A nanobody against a Cytophagaceae P-II family nitrogen regulator

The starting design was a 112-residue nanobody (VHH), modelled against a largely helical patch of a P-II family nitrogen regulator from Cytophagaceae and touching it through all three CDRs and part of its framework. All structures and changes in binding described here were computed, and none was checked by experiment.

Target sequence: MKRVEAIIRKTKFTEMQAALHEAGIDFMSYWEVRGVGKAVEERSYRGIVYDTSIIERIMVTFYCQDQFLDPAIKAILSSAKTGEIGDGKIFVSDVERAIKIRNGEEGTDALN

Starting nanobody: EVQLVESGGGLVQAGGSLRLSCVASGIDISKSYLAWYRQPPGNERDWVATIGKKRLLYADSVKGRFTVSRDNAKNTLYLQMNSLEPEDTATYYCWDRSSQIWGQGTLVTVSS

Residues are numbered sequentially along each chain, not by an antibody scheme. Nanobody Y33 in CDR1 lay against target E22. In CDR2, R55 formed salt bridges with target E15 and E22 and touched A19, while L57 rested on A75. In CDR3, R97 hydrogen-bonded to the backbone of target H21, touched G24 and paired with D26. Nanobody Y37, W47, W95 and W102 covered the target stretch from Q67 to K74, and framework D60 made a salt bridge with that lysine. All mutations below were in the nanobody, and each variant was compared with the parent sequence, the best design up to that point.

L57G+Y58F came out far behind in the prediction. In CDR2, L57 had covered target A75 and Y58 had only grazed K74, but the variant could not be placed reliably on the target. Glycine removes a hydrophobic side chain and loosens the backbone, which may have mattered more than the lost tyrosine hydroxyl, though the two mutations were not separated.

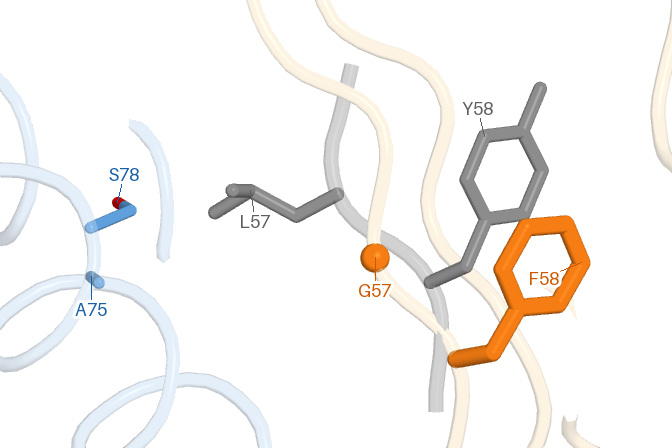
The site of L57G+Y58F near target A75 and S78, with old side chains in gray, new ones in orange and target residues in blue. These views use one predicted model apiece and draw its polar contacts as dashes; the text goes by what most predictions agree on, which may be fewer bonds.

R97G was disfavored by the calculation. Glycine has no side chain to replace the arginine's contacts with target H21, G24 and D26, and the model found no dependable binding position. The starting design probably relied on this CDR3 residue to hold the loop containing G24 and D26.

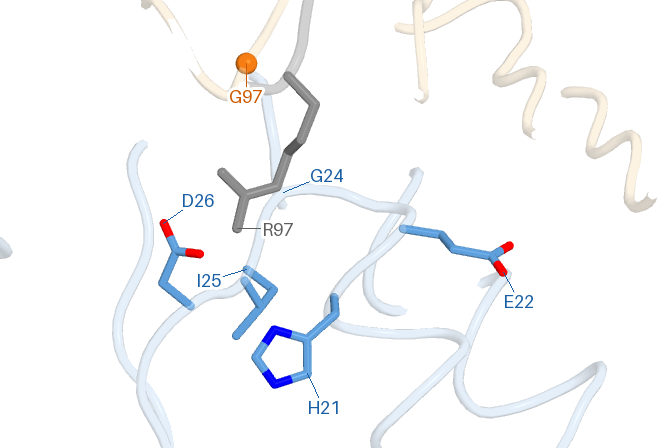
R97G laid onto the parent's pose, beside target H21, E22, G24 and D26.

With R55F+R97I, computed binding went down sharply. Both arginines had formed salt bridges, R55 with target E15 and E22 and R97 with D26, and the variant's placement was uncertain. Removing both charges may have left these acidic residues without partners, or the phenyl ring may have fitted poorly.

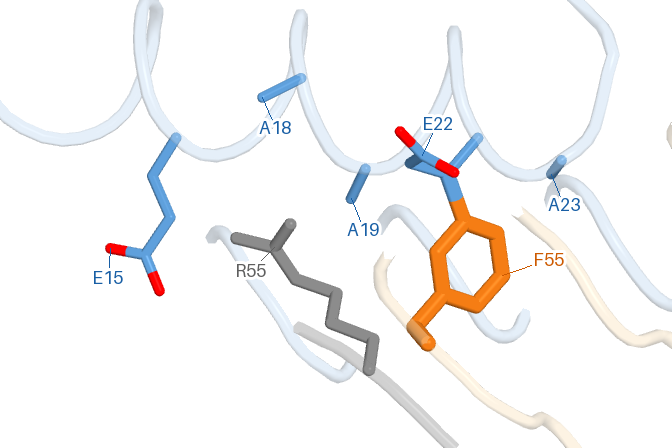
R55F beside target E15, A18, A19, E22 and A23.

Y58R made no appreciable difference to the prediction. Arginine, like tyrosine, only brushed target K74. Elsewhere, Y33 gained a hydrogen bond to target H21 and the backbones of K53 and K54 bonded to E22, while the Y37–F68, R55–E15 and W102–Q67 contacts (nanobody residue first) were lost. Position 58 appeared peripheral, and the mutation was not kept.

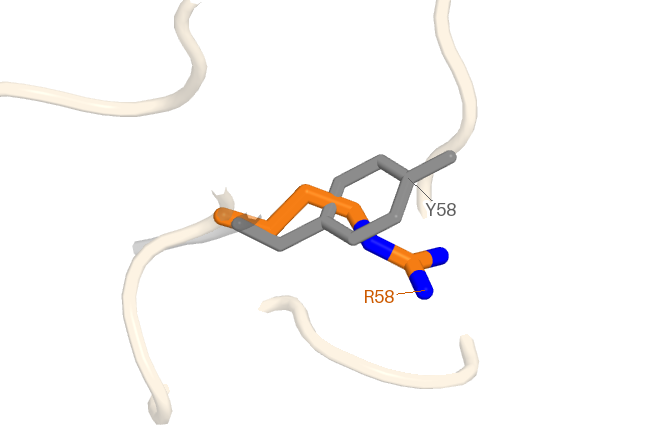
Y58R, with no target residue close enough to be drawn.

The predicted effect of R97L was strongly negative. Leucine can offer neither the hydrogen bond to target H21 nor the salt bridge to D26, and no trustworthy complex emerged. As with glycine, a likely cause was that nothing else in this parent engaged D26.

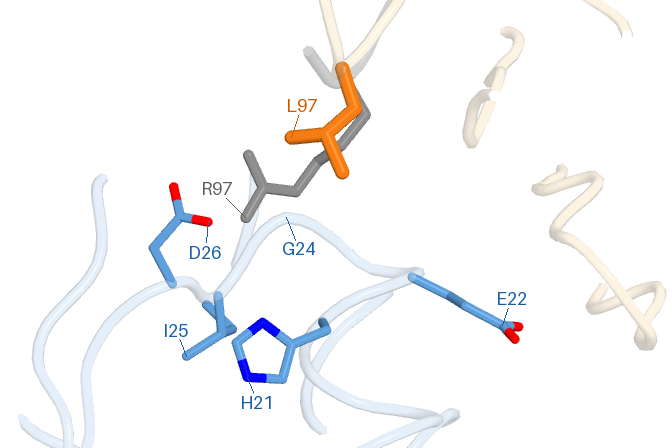
R97L superimposed on the parent's pose, near target H21, E22, G24 and D26.

Y33R came out ahead in the prediction. Tyrosine had simply leaned on target E22, whereas arginine lay along H21 and E22, hydrogen-bonded to the H21 backbone and formed a salt bridge with D26. Its length and positive charge seem well suited to this acidic surface. The backbones of nanobody K53 and K54 also bonded to E22, R97 moved its hydrogen bond from the backbone of H21 to that of G24, and R55 lost its salt bridge with E15. This variant became the parent sequence.

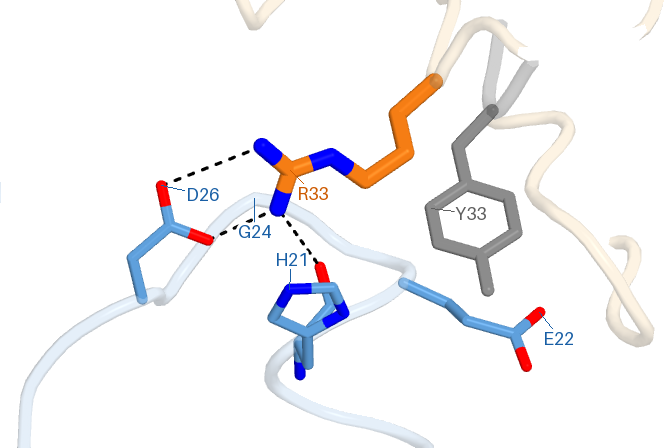
Y33R with target H21, E22, G24 and D26.

Computed binding went down for R33H+K54N. The shorter, mostly neutral histidine touched target E22 but lost the links to H21 and D26. In CDR2, N54 lacked the backbone hydrogen bond that K54 had made to E22, and R55 also lost contacts there. New bonds from R55 to target E15 and from R97 to H21 apparently did not compensate.

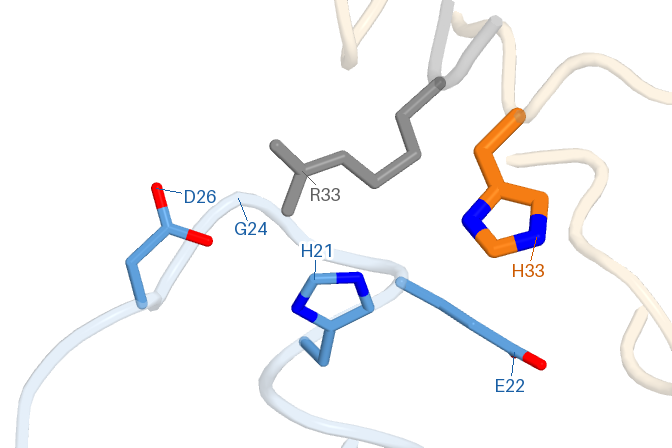
R33H next to target H21, E22, G24 and D26.

The calculation favored K53L. Leucine kept this CDR2 position's backbone hydrogen bond to target E22, although the lysine's packing against E22 disappeared, as did the salt bridge between nanobody R55 and E22. The contacts do not explain the gain. The mutation was carried forward, giving a parent with Y33R+K53L.

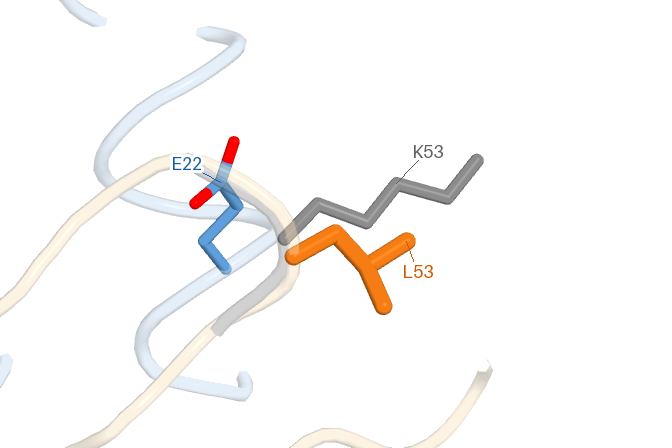
K53L beside target E22.

R55Y was strongly disfavored by the calculation. In this parent, R55 formed a salt bridge with target E15, lay against A19 and E22, and bonded to E22 through its backbone. Tyrosine replaced the salt bridge with hydrogen bonds to E15 and kept the rest, while nanobody Y37 gained contact with F68. So large a drop is not evident from these contacts, but a rigid aromatic ring may sit badly against this helix.

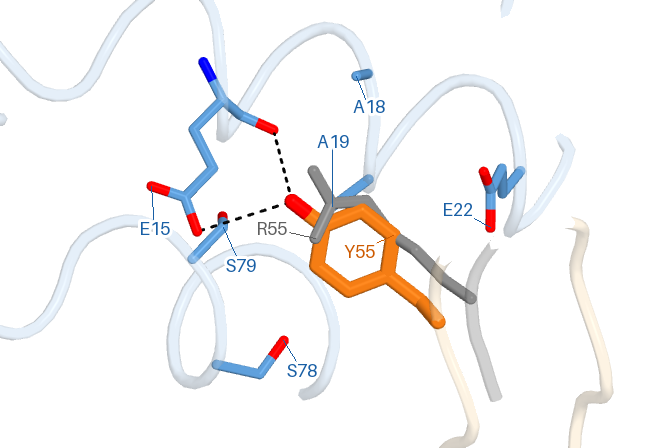
R55Y among target E15, A18, A19, E22, S78 and S79.

For R33E, the predicted effect was large and negative. The arginine's contacts with target H21, E22 and D26 gave way to a complex that could not be modelled with confidence. Glutamate would bring a negative charge close to E22 and D26, probably turning attraction into repulsion.

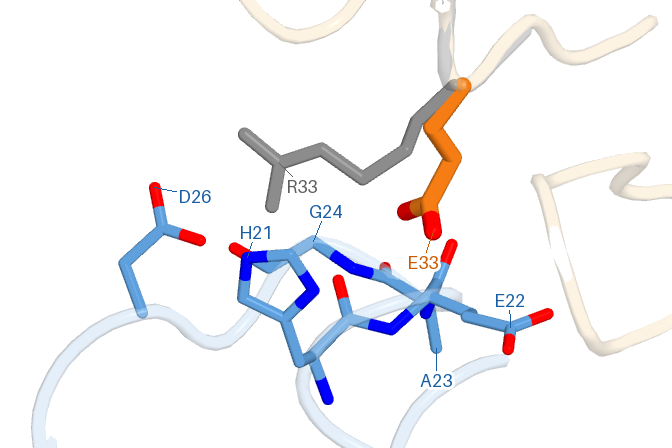
R33E laid onto the parent's pose, with target H21, E22, A23, G24 and D26.

K54H left computed binding essentially unchanged. Histidine preserved the backbone hydrogen bond to target E22 and added some packing against it. A bond made by the main chain need not depend on the side chain, which may explain the tolerance. The parent kept K54.

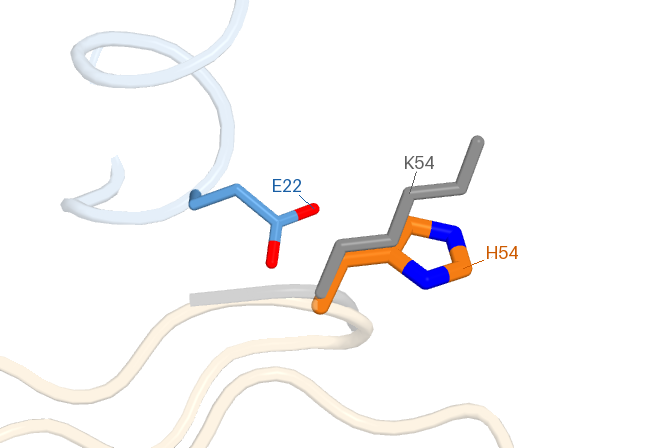
K54H beside target E22.

R33N+K54Q fell far behind in the prediction. The parent had held target H21, E22 and D26 through R33, and E22 through the K54 backbone, but the variant had no reliable placement. Asparagine is short and uncharged, so it probably could not stand in for arginine, although K54Q may also have contributed.

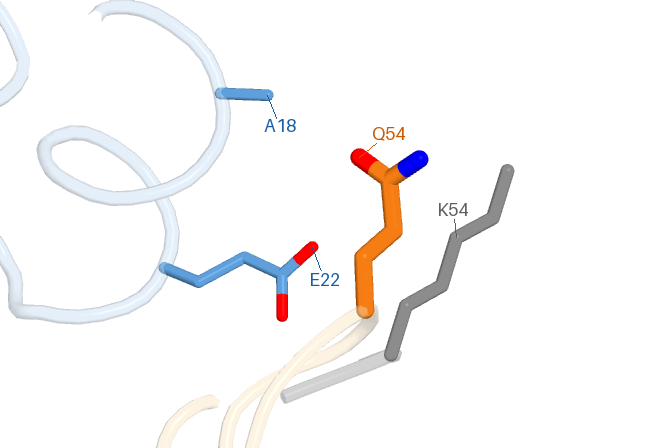
K54Q superimposed on the parent's pose, near target A18 and E22.

Computed binding dropped steeply with L57I+Q100Y. Leucine had touched target K74 and A75, while isoleucine kept K74 and exchanged A75 for A23. In CDR3, Q100 had only skimmed target Q65 and N112, and tyrosine settled against F68 instead. Isoleucine branches closer to the backbone and may fit this spot less well, but the loss cannot be assigned to either mutation.

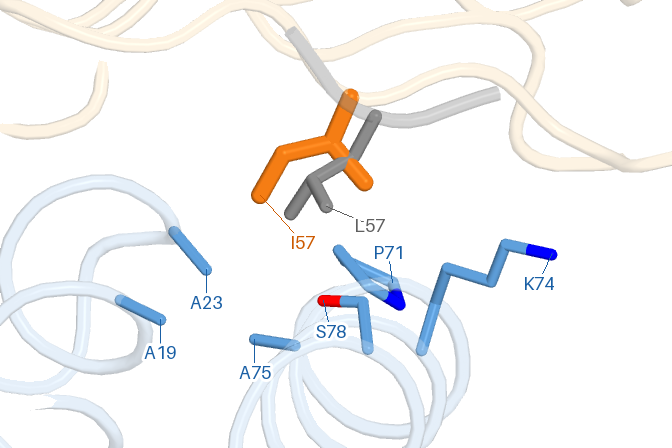
L57I with target A19, A23, P71, K74, A75 and S78.

R33H on its own came out far behind in the prediction. Histidine again touched only target E22, giving up the hydrogen bond to H21 and the salt bridge with D26. With no second mutation involved, this supported the inference that position 33 benefits from arginine's reach and charge.

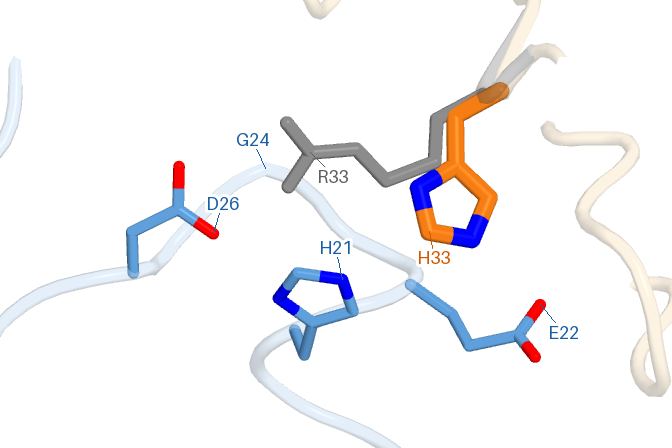
R33H near target H21, E22, G24 and D26.

The predicted effect of R55L+R97I was positive. L55 gave up the salt bridge with target E15 but retained the packing against A19 and E22 and the backbone bond to E22. I97 stayed against G24, losing the hydrogen bond there and the salt bridge with D26. Nanobody W95 gained contact with Q67, and Q100 with F68. Replacing R97 had been disfavored in the starting design, but R33 now paired with D26 and may have made that charge dispensable. The earlier R97I variant also carried phenylalanine at 55, so neither this explanation nor either mutation's share is established. Both were kept in the parent sequence.

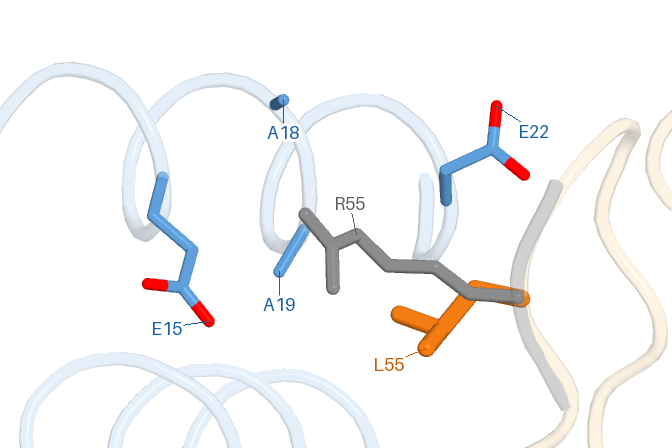
R55L beside target E15, A18, A19 and E22.

G52Q+L53G was heavily disfavored by the calculation. In CDR2, G52 had lain just within reach of target E22 and the L53 backbone had bonded to it, but the variant could not be positioned with any certainty. Glutamine may have crowded the turn, or the new glycine may have made it too flexible.

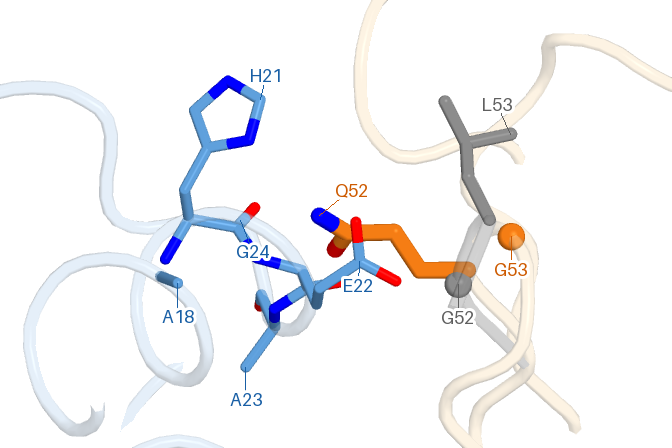
G52Q+L53G laid onto the parent's pose, near target A18, H21, E22, A23 and G24.

The best design overall carried Y33R+K53L+R55L+R97I. It came out far ahead of the start in the prediction, with a confidently modelled interface.

Final nanobody: EVQLVESGGGLVQAGGSLRLSCVASGIDISKSRLAWYRQPPGNERDWVATIGLKLLLYADSVKGRFTVSRDNAKNTLYLQMNSLEPEDTATYYCWDISSQIWGQGTLVTVSS

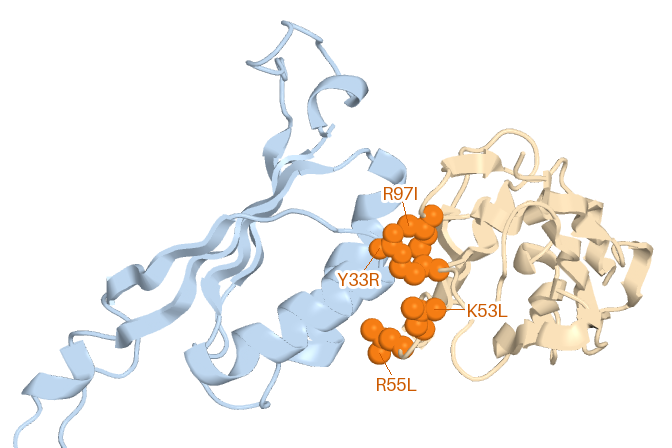
The whole final complex, with the target in pale blue, the nanobody in pale orange and the side chains that differ from the start as orange spheres.

For this target, the predictions favor arginine at nanobody position 33, reaching target D26 and the H21 backbone, together with a CDR2 turn whose backbone at 53 to 55 bonds to target E22. They favor leucine at 53 and, with R33 present, the aliphatic pair L55 and I97 against target A19, E22 and G24. Positions 54 and 58 tolerated histidine and arginine, respectively. Nanobody Y37, W47, L57, W95 and Q100 cover the target surface from Q65 to A75, and D60 pairs with K74, although none of these was tested alone. The calculations argue against short or acidic residues at 33, aromatic rings at 55, and leaving target D26 without a positive partner. Less directly, since the evidence came from paired mutations, they also favor keeping G52 and L57 and avoiding glycine at 53.